Mutational analysis of a minibinder against SsrA-binding protein

The target was SsrA-binding protein from Borreliella burgdorferi: MNTNNLLLENKKAKFNYFIEEKISCGIVLKGTEVKSIKAKKLSFNNSFASIKKEELWLENLHVSKYKEGNIFNHDELRPRKLLIKKRELQRLKKFKEKEGYTLIPISFYLKKSIIKVEVGICKGKKLYDKREILKQKSIKKDLSREIKYK

The starting binder was: NSEKEEEEEENDKIIQEFYTLAEDFKDIVKLGKKKYEKKLKKMLIKMIIKFIKIAKNMGDDEDDQEKLKKLLDLLIKIIIAFFKFLIKIKKENQ

Backbone model:
């Protein structure tokens, strides 16, 4: 999509997860959130998508308050509804039934001035922590036999 | 194919704007203050106009009809909330 403008990419998602697929979603926002997101004032933190009552929700996304938004400003961490087709939601439900799959926001971008969210169907990499693997290999070498002198 | 894609993208834009108006409307109507009556009325009129535009661009397939039903349900809830607001400010004037 050559006309899309990237707002923010979730760099930690690629580090922590294998991304199998991406689905482009709309997102239900308050007016102050639209202004903050277009100004790139957001953070992914530990955000994830969840399915509740046949709806897709984006949880734990931090959107900074808009500095000129007085009493109509938003809760920075409120859950936000994602807009997807019914077929796409049913596909996500099937993946969520499998072990190890998590729905992770990958990027925010503009499409014809409309904020869009890429949601990734992801598998965790926790079982392949390189430091734990190296530590276990080192321990195995040292403990090839029980050492009683120490 | 190309024409259908452009219609869906334009409809998605109007749909997202409708939801934004609804979210902002909910926040303002909860304040229950008479000074917001004109603002709320203007927002409701905008939502109705956007709903009509969305409905005109929707097809007869199941996905489009489900989207339209969800938007109509939300619009009805907003209209009910506005009615309750009007009743509340009317009682305060009596």
């Amino acid at each position: 999509m050559n006309t899309n403008n990237l707002l923010l990419e979730n760099k930690k998602a690629k580090f922590n997860y294998f991304i199998e697929e991406k689905i482009s979603c709309g997102i239900v926002l308050k007016g102050t959130e639209v202004k903050s997101i277009k100004a790139k004032k957001l953070s992914f933190n530990n955000s994830f998508a969840s399915i509740k009552k046949e709806e897709l929700w984006l949880e734990n996304l931090h959107v900074s308050k808009y500095k000129e938004g007085n009493i109509f400003n938003h809760d920075e961490l409120r859950p936000r509804k994602l807009l997807i087709k019914k077929r796409e939601l049913q596909r996500l439900k099937k993946f969520k039934e499998k072990e190890g799959y998590t729905l992770i926001p990958i990027s925010f971008y503009l499409k014809k001035s409309i904020i869009k969210v890429e949601v990734g169907i992801c598998k965790g990499k926790k079982l392949y922590d390189k430091r734990e693997i190296l530590k276990q290999k080192s321990i195995k070498k040292d403990l090839s036999r029980e050492i009683k002198y120490k | 194919n190309s024409e259908k894609e452009e219609e869906e993208e334009e409809n998605d834009k109007i749909i997202q704007e409708f939801y934004t108006l609804a979210e902002d409307f909910k926040d303002i109507v909860k304040l229950g203050k008479k000074k917001y009556e004109k603002k709320l009325k203007k927002m409701l009129i905008k939502m109705i106009i956007k709903f009509i535009k969305i409905a005109k661009n929707m097809g007869d397939d199941e996905d489009d009809q489900e989207k339209l039903k969800k938007l109509l349900d939300l619009l009805i809830k907003i209209i009910i909330a506005f009615f309750k607001f009007l009743i509340k400010i009317k009682k305060e004037n009596q």

All structures and changes in binding described here were computed predictions, not measurements.

Design 1. The binder bearing Glu9Asp, Lys13Ile and Glu66His probably engaged the target less tightly than the starting binder in the prediction. In the binder's first helix, Glu9 had formed salt bridges with target Lys111 and Lys112. The shorter Asp9 reached only Lys111, while binder Glu10 took over Lys112. Ile13 kept the contact with target Ile114 and added Lys112, and His66, like Glu66, only grazed target Lys86. No single mutation could be blamed, and the starting binder remained the working design.

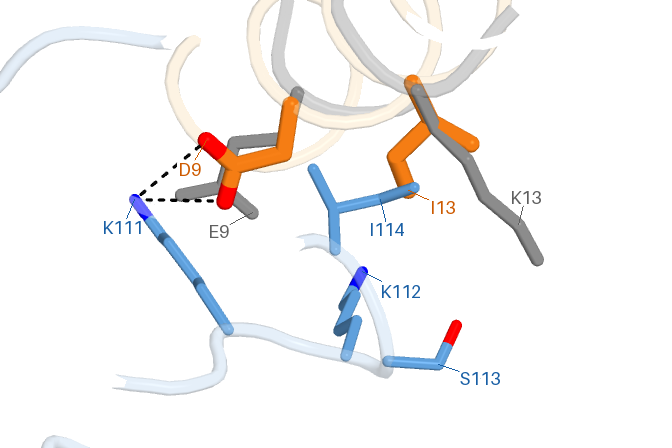
Glu9Asp and Lys13Ile, with old side chains in gray, new ones in orange, and target Lys111, Lys112, Ser113 and Ile114 in blue. Each close-up shows one of several predicted models, with close polar atoms joined by dashes; the text follows the consensus of the predictions, so the two can differ.

Design 2. The prediction for Lys13Glu, Lys39Gln and Asp60Phe was that binding probably deteriorated. Binder residue 13 still lay against target Ile114 after its charge reversal, and residues 39 and 60 had no stable target contact before or after. Binder Gln16 and Glu17 gained packing, but Glu9 lost its salt bridge to target Lys112, and binder Thr20 and Glu23 left target Lys30. These losses may have outweighed the gains, and the mutations were dropped.

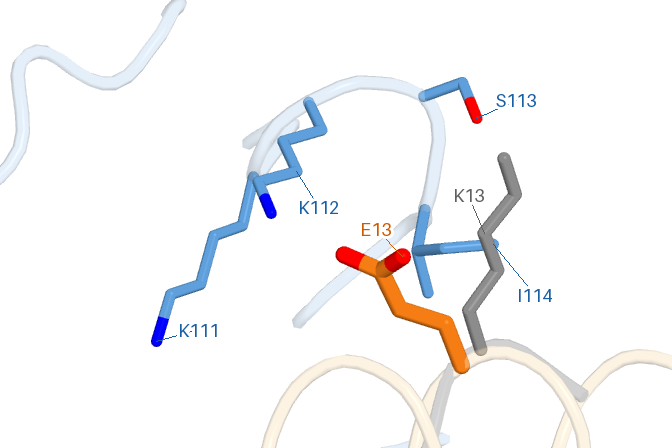
Lys13Glu with target Lys111, Lys112, Ser113 and Ile114.

Design 3. Asp12Glu was predicted to bind more tightly than the working design. Asp12, in the first helix, had made no lasting contact. Glu12 formed salt bridges with target Lys111 and Lys116 and rested against Ile114. The charge was unchanged, so the extra methylene group presumably let the carboxylate reach these lysines on the target's strands. The mutation was carried forward.

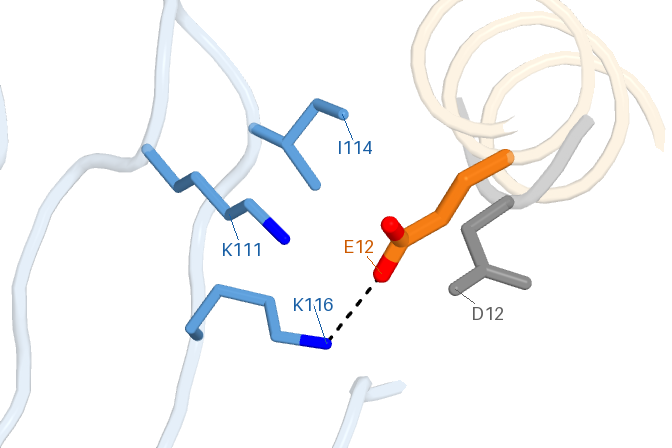
Asp12Glu with target Lys111, Ile114 and Lys116.

Design 4. For predicted binding to the target, Gln16Ser was inconsequential. In the working design, this first-helix glutamine only brushed target Ile27, Ile114 and Ile115, and the smaller serine brushed Ile114 alone. Binder Asp27 also lost its packing against target Lys30. With such light contacts at position 16, shortening the side chain apparently cost little. Gln16 was retained.

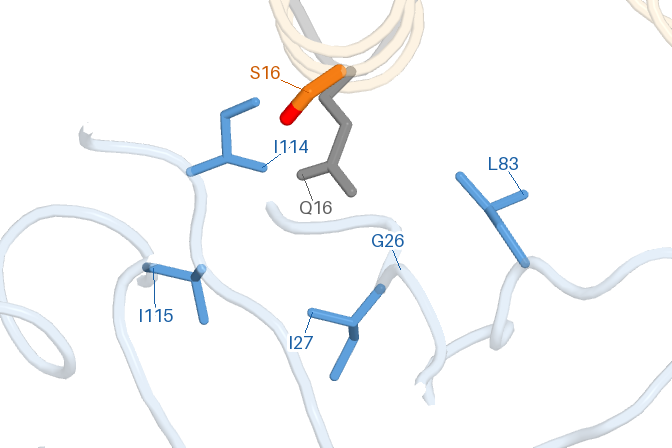
Gln16Ser with target Ile27, Leu83, Ile114 and Ile115.

Design 5. The computed effect of Glu9Asp, Asp27Gln and Tyr36Phe was neutral for binding. Asp9 preserved the salt bridge to target Lys112. Gln27, being uncharged, gave up the salt bridge to target Lys30 but stayed against it, touched Phe72 and hydrogen-bonded to the backbone of Phe72 and Asn73, possibly an even trade. In the binder's second helix, Phe36 met target Phe72 as Tyr36 had, so that contact did not require the hydroxyl. None of the mutations was kept.

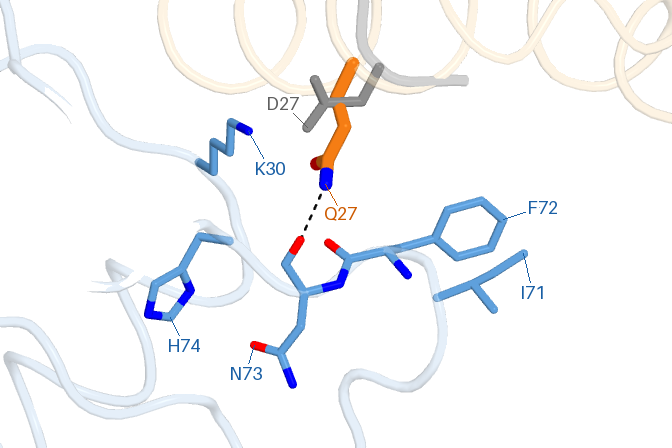
Asp27Gln with target Lys30, Phe72 and Asn73.

Design 6. Applied to the working design, Ile28Val, Glu66Trp and Ile78Leu favored predicted binding. Glu66, in the third helix, had no stable partner, whereas Trp66 lay against target Lys85, Lys86 and Leu89. A broad indole ring can cover both a leucine and the aliphatic stems of lysines. Val28 maintained the contact with target Phe72, Leu78 stayed off the interface, and binder Glu9, Glu12 and Glu62 gained packing against target lysines. Trp66 was a plausible contributor, but it was not tested alone. All three mutations were carried forward.

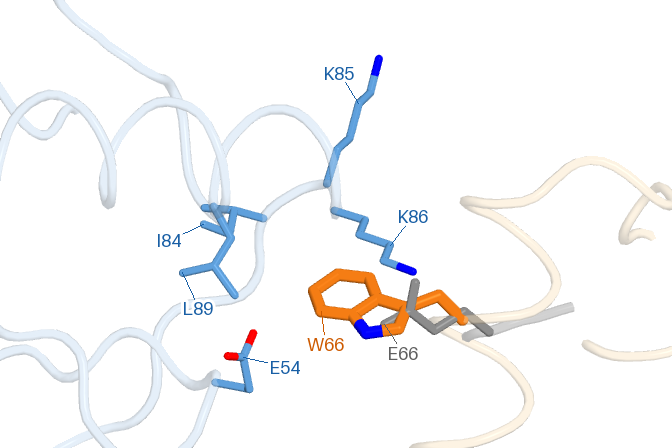
Glu66Trp with target Lys85, Lys86 and Leu89.

Design 7. The binder bearing Asn1Ser, Lys67Thr and Leu71Ile was predicted to engage the target slightly more tightly than the working design. Lys67, in the third helix, had skimmed target Ile84 and Lys85, and none of the new side chains made a persistent contact. Binder Asp63 gained a hydrogen bond to the backbone of target Arg87. Removing a positive charge beside this basic stretch may have helped, although the effects were not separated. All three mutations entered the working design.

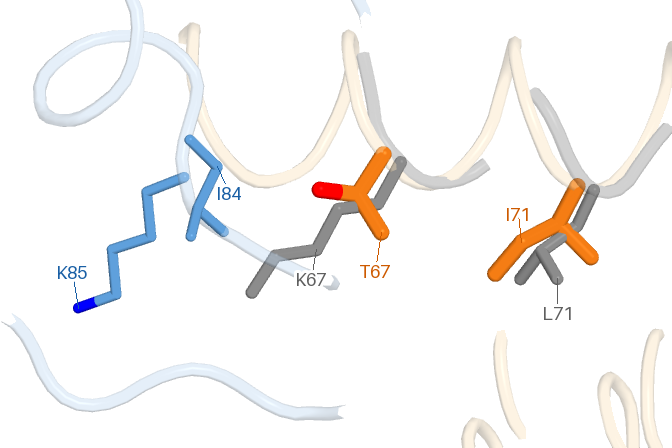
Lys67Thr and Leu71Ile with target Ile84 and Lys85.

Design 8. With Glu9Asp alone, predicted binding held steady. Glu9 had packed against target Lys111 and Lys112 and formed a salt bridge with the latter. Asp9 lost the packing but bridged to both. Elsewhere, binder Gln16 lost its hydrogen bond to target Ile115, and binder Val28 left target Phe72. Either acid seemed adequate beside these lysines, which suggested that Glu9Asp did not by itself explain design 1. Glu9 was retained.

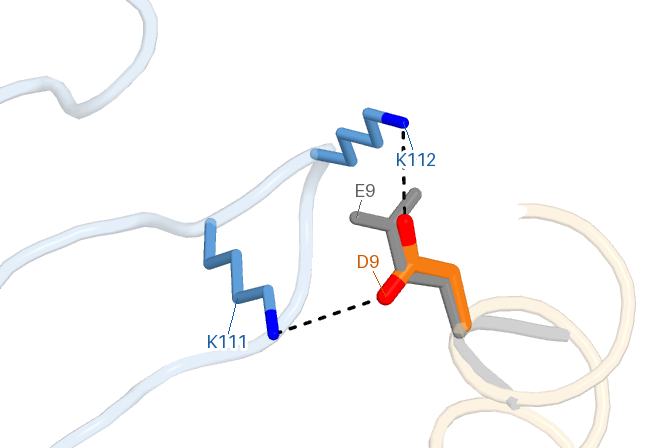
Glu9Asp with target Lys111 and Lys112.

Design 9. Asp24Trp, Asp27Tyr and Trp66Gln gave a binder predicted to be far looser than the working design. Binder Asp24 had hydrogen-bonded to the backbone of target Gly31, Asp27 had paired with target Lys30, and Trp66 had covered target Lys85, Lys86 and Leu89. The variant could not be placed reliably on the target, so its contacts offered no explanation. Bulky rings replacing the small first-helix acids may have disrupted the fit, but a contribution from Gln66 could not be excluded. The mutations were discarded.

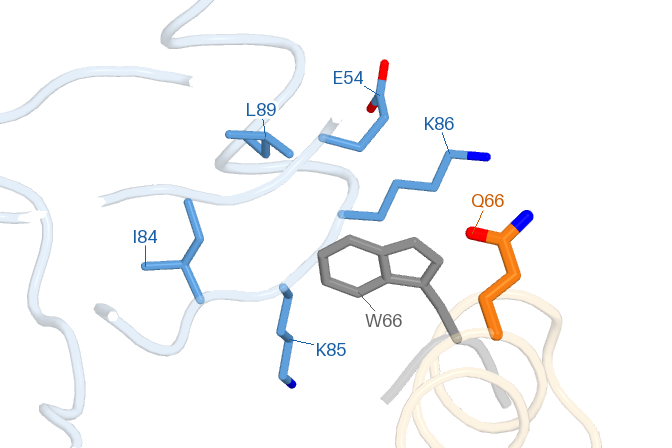
Trp66Gln with target Lys85, Lys86 and Leu89.

Design 10. For modelled binding, Glu17Leu, Leu31Ser and Ala81Leu were of little consequence. Binder positions 17 and 81 had no regular target partner before or after, so the new leucines added no hydrophobic contact across the interface. Ser31, late in the first helix, touched target Phe72 as Leu31 had. New hydrogen bonds from binder Glu5 and Glu9 to target Asn2 brought no evident net benefit. The working design was unchanged.

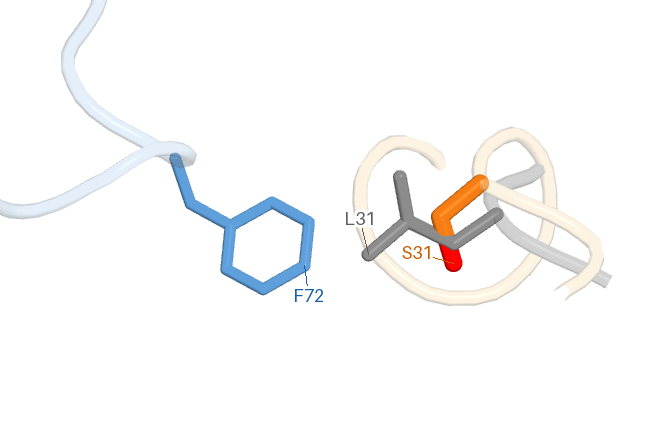
Leu31Ser with target Phe72.

Design 11. The predicted effect of Glu12Asp, Tyr19Phe and Trp66Glu was strongly unfavorable for binding. Asp12 lost the salt bridges to target Lys111 and Lys116 and the contact with Ile114. Glu66 merely grazed target Lys86, leaving the rest of the tryptophan's patch uncovered. Phe19, in the middle of the first helix, kept the tyrosine's contacts with target Val28 and Leu83. The reversions at 12 and 66 were therefore the likelier causes, with design 3 giving independent evidence for position 12. The set was rejected.

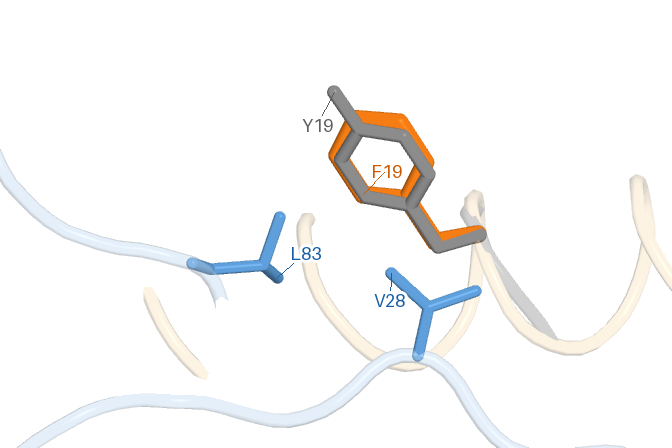
Tyr19Phe with target Val28 and Leu83.

Design 12. Introduced into the working design, Gln16Ser, Trp66Asp and Ile71Leu disfavored predicted binding. By this stage Gln16 hydrogen-bonded to the backbone of target Ile27 and Ile115, whereas Ser16 scarcely reached Ile114. Asp66 retained target Lys86 but not Lys85 or Leu89, and binder residue 71 remained outside the interface. The salt bridge from binder Lys70 to target Glu55 also disappeared. Losses on the first and third helices may have added up, and the mutations were not kept.

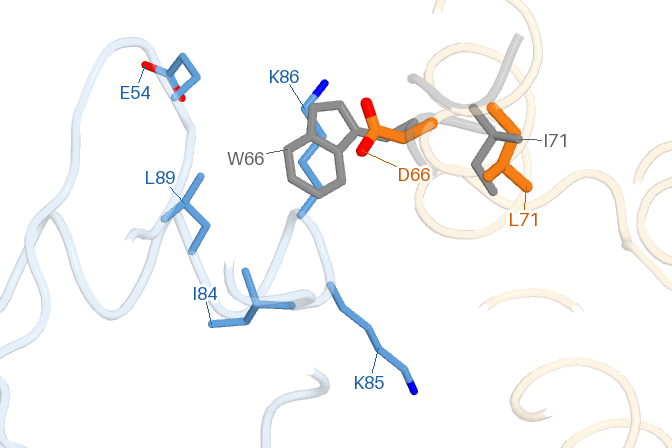
Trp66Asp and Ile71Leu with target Lys85, Lys86 and Leu89.

Design 13. The binder bearing Ser1Asn, Glu7Lys and Trp66Asp was expected to engage the target about as tightly as the working design. Binder residues 1 and 7 had no stable target contact in either form. Asp66 again touched only target Lys86, while binder Thr20 and Asp24 gained packing against target Lys30. The tryptophan was thus dispensable in this combination, suggesting that its removal alone did not account for design 12. The working design stood.

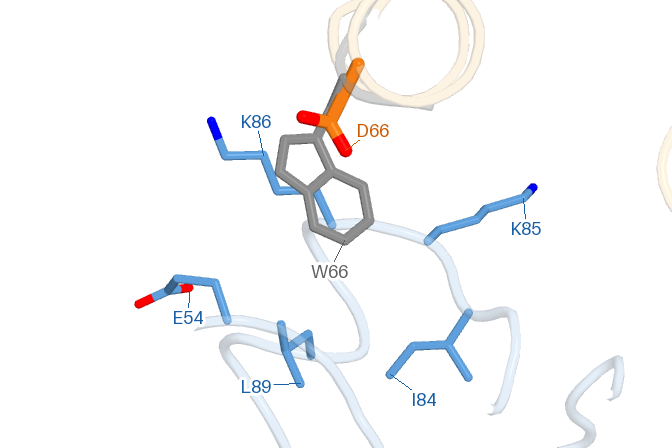
Trp66Asp with target Lys85, Lys86 and Leu89.

Design 14. For Asp27Trp, Val28Met and Lys70Phe, computed binding stayed about level. Trp27 lost the salt bridge to target Lys30 but lay against Lys30 and Phe72 and hydrogen-bonded to the backbone of target Ile71. Met28 kept the contact with target Phe72, and Phe70 replaced a salt bridge to target Glu55 with packing. The new contacts may have offset the lost charge pairs. Tolerance of a large ring at 27 also made Asp24Trp more suspect in design 9. Nothing was carried forward.

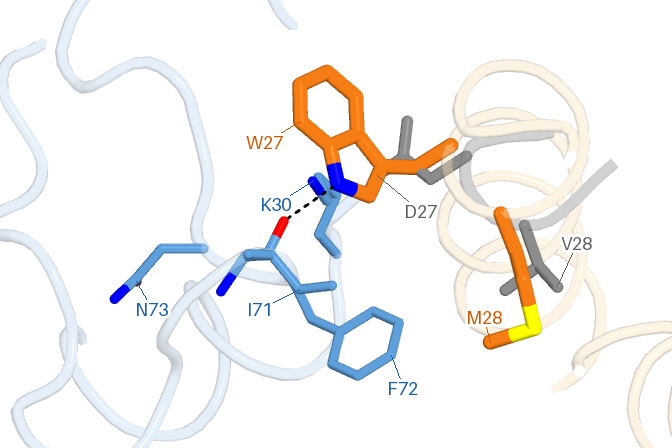
Asp27Trp and Val28Met with target Lys30, Ile71, Phe72 and Asn73.

Design 15. Leu31Ser alone was about indistinguishable from the working design in predicted binding. Serine preserved the leucine's contact with target Phe72. Binder Asp24 gained packing against target Lys30, while Glu9 lost packing against target Lys112 and Gln16 lost its hydrogen bond to target Ile115. As in design 10, a large hydrophobic side chain seemed unnecessary here, perhaps because binder Val28 and Tyr36 also flanked the ring. Leu31 was retained.

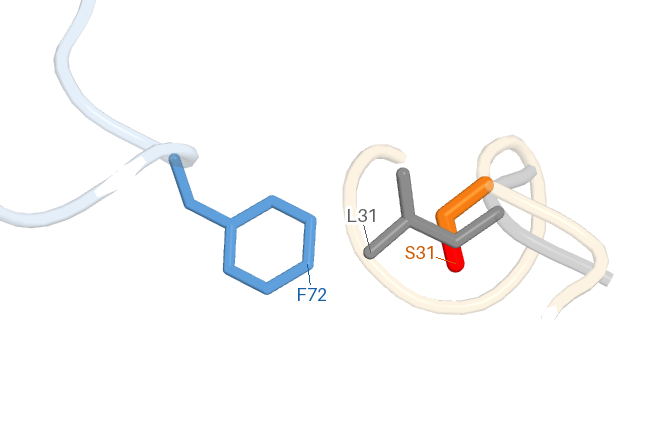
Leu31Ser with target Phe72.

Design 7 was the best overall, with a confidently modelled interface and far better predicted binding than the starting binder. It carried Asn1Ser, Asp12Glu, Ile28Val, Glu66Trp, Lys67Thr, Leu71Ile and Ile78Leu.

Its sequence was: SSEKEEEEEENEKIIQEFYTLAEDFKDVVKLGKKKYEKKLKKMLIKMIIKFIKIAKNMGDDEDDQWTLKKILDLLIKLIIAFFKFLIKIKKENQ

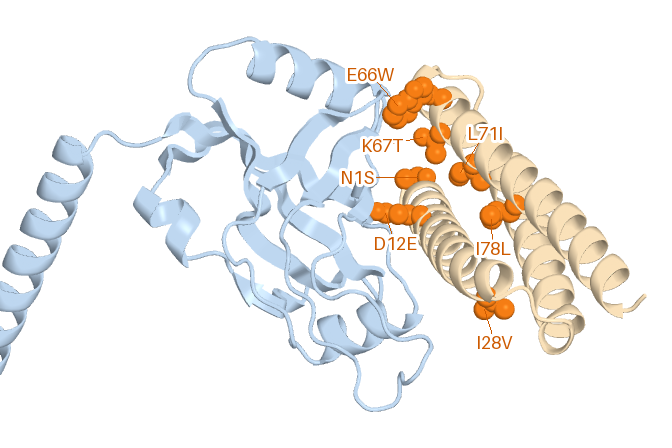
The final complex, with the target in pale blue, the binder in pale orange and side chains that differ from the start as orange spheres.

Overall, the predictions favored an acidic first helix laid along the target's basic side chains and exposed backbone. The clearest preference was for glutamate at binder position 12, long enough to reach target Lys111 and Lys116, whereas either acid served at 9. Binder Gln16, Thr20 and Asp24 supplied hydrogen bonds to the target backbone, and Glu23 and Asp27 paired with target Arg78 and Lys30, respectively. Position 27 also accepted glutamine or tryptophan alongside other mutations. Nonpolar contact came from an aromatic ring at 19, against target Val28 and Leu83, and from binder residues 28, 31 and 36 around target Phe72, where several substitutions were tolerated.

On the third helix, the favored design set acids at 62 and 63 against target Lys86 and Arg87, and lysine at 70 against target Glu55. Tryptophan at 66 and threonine at 67 accompanied predicted gains, although neither was isolated and the tryptophan was not always needed. The predictions argued against shortening Glu12 and, less conclusively because the mutations came in groups, against replacing Lys13, placing bulky rings at both 24 and 27, or trimming Gln16 and Trp66 together.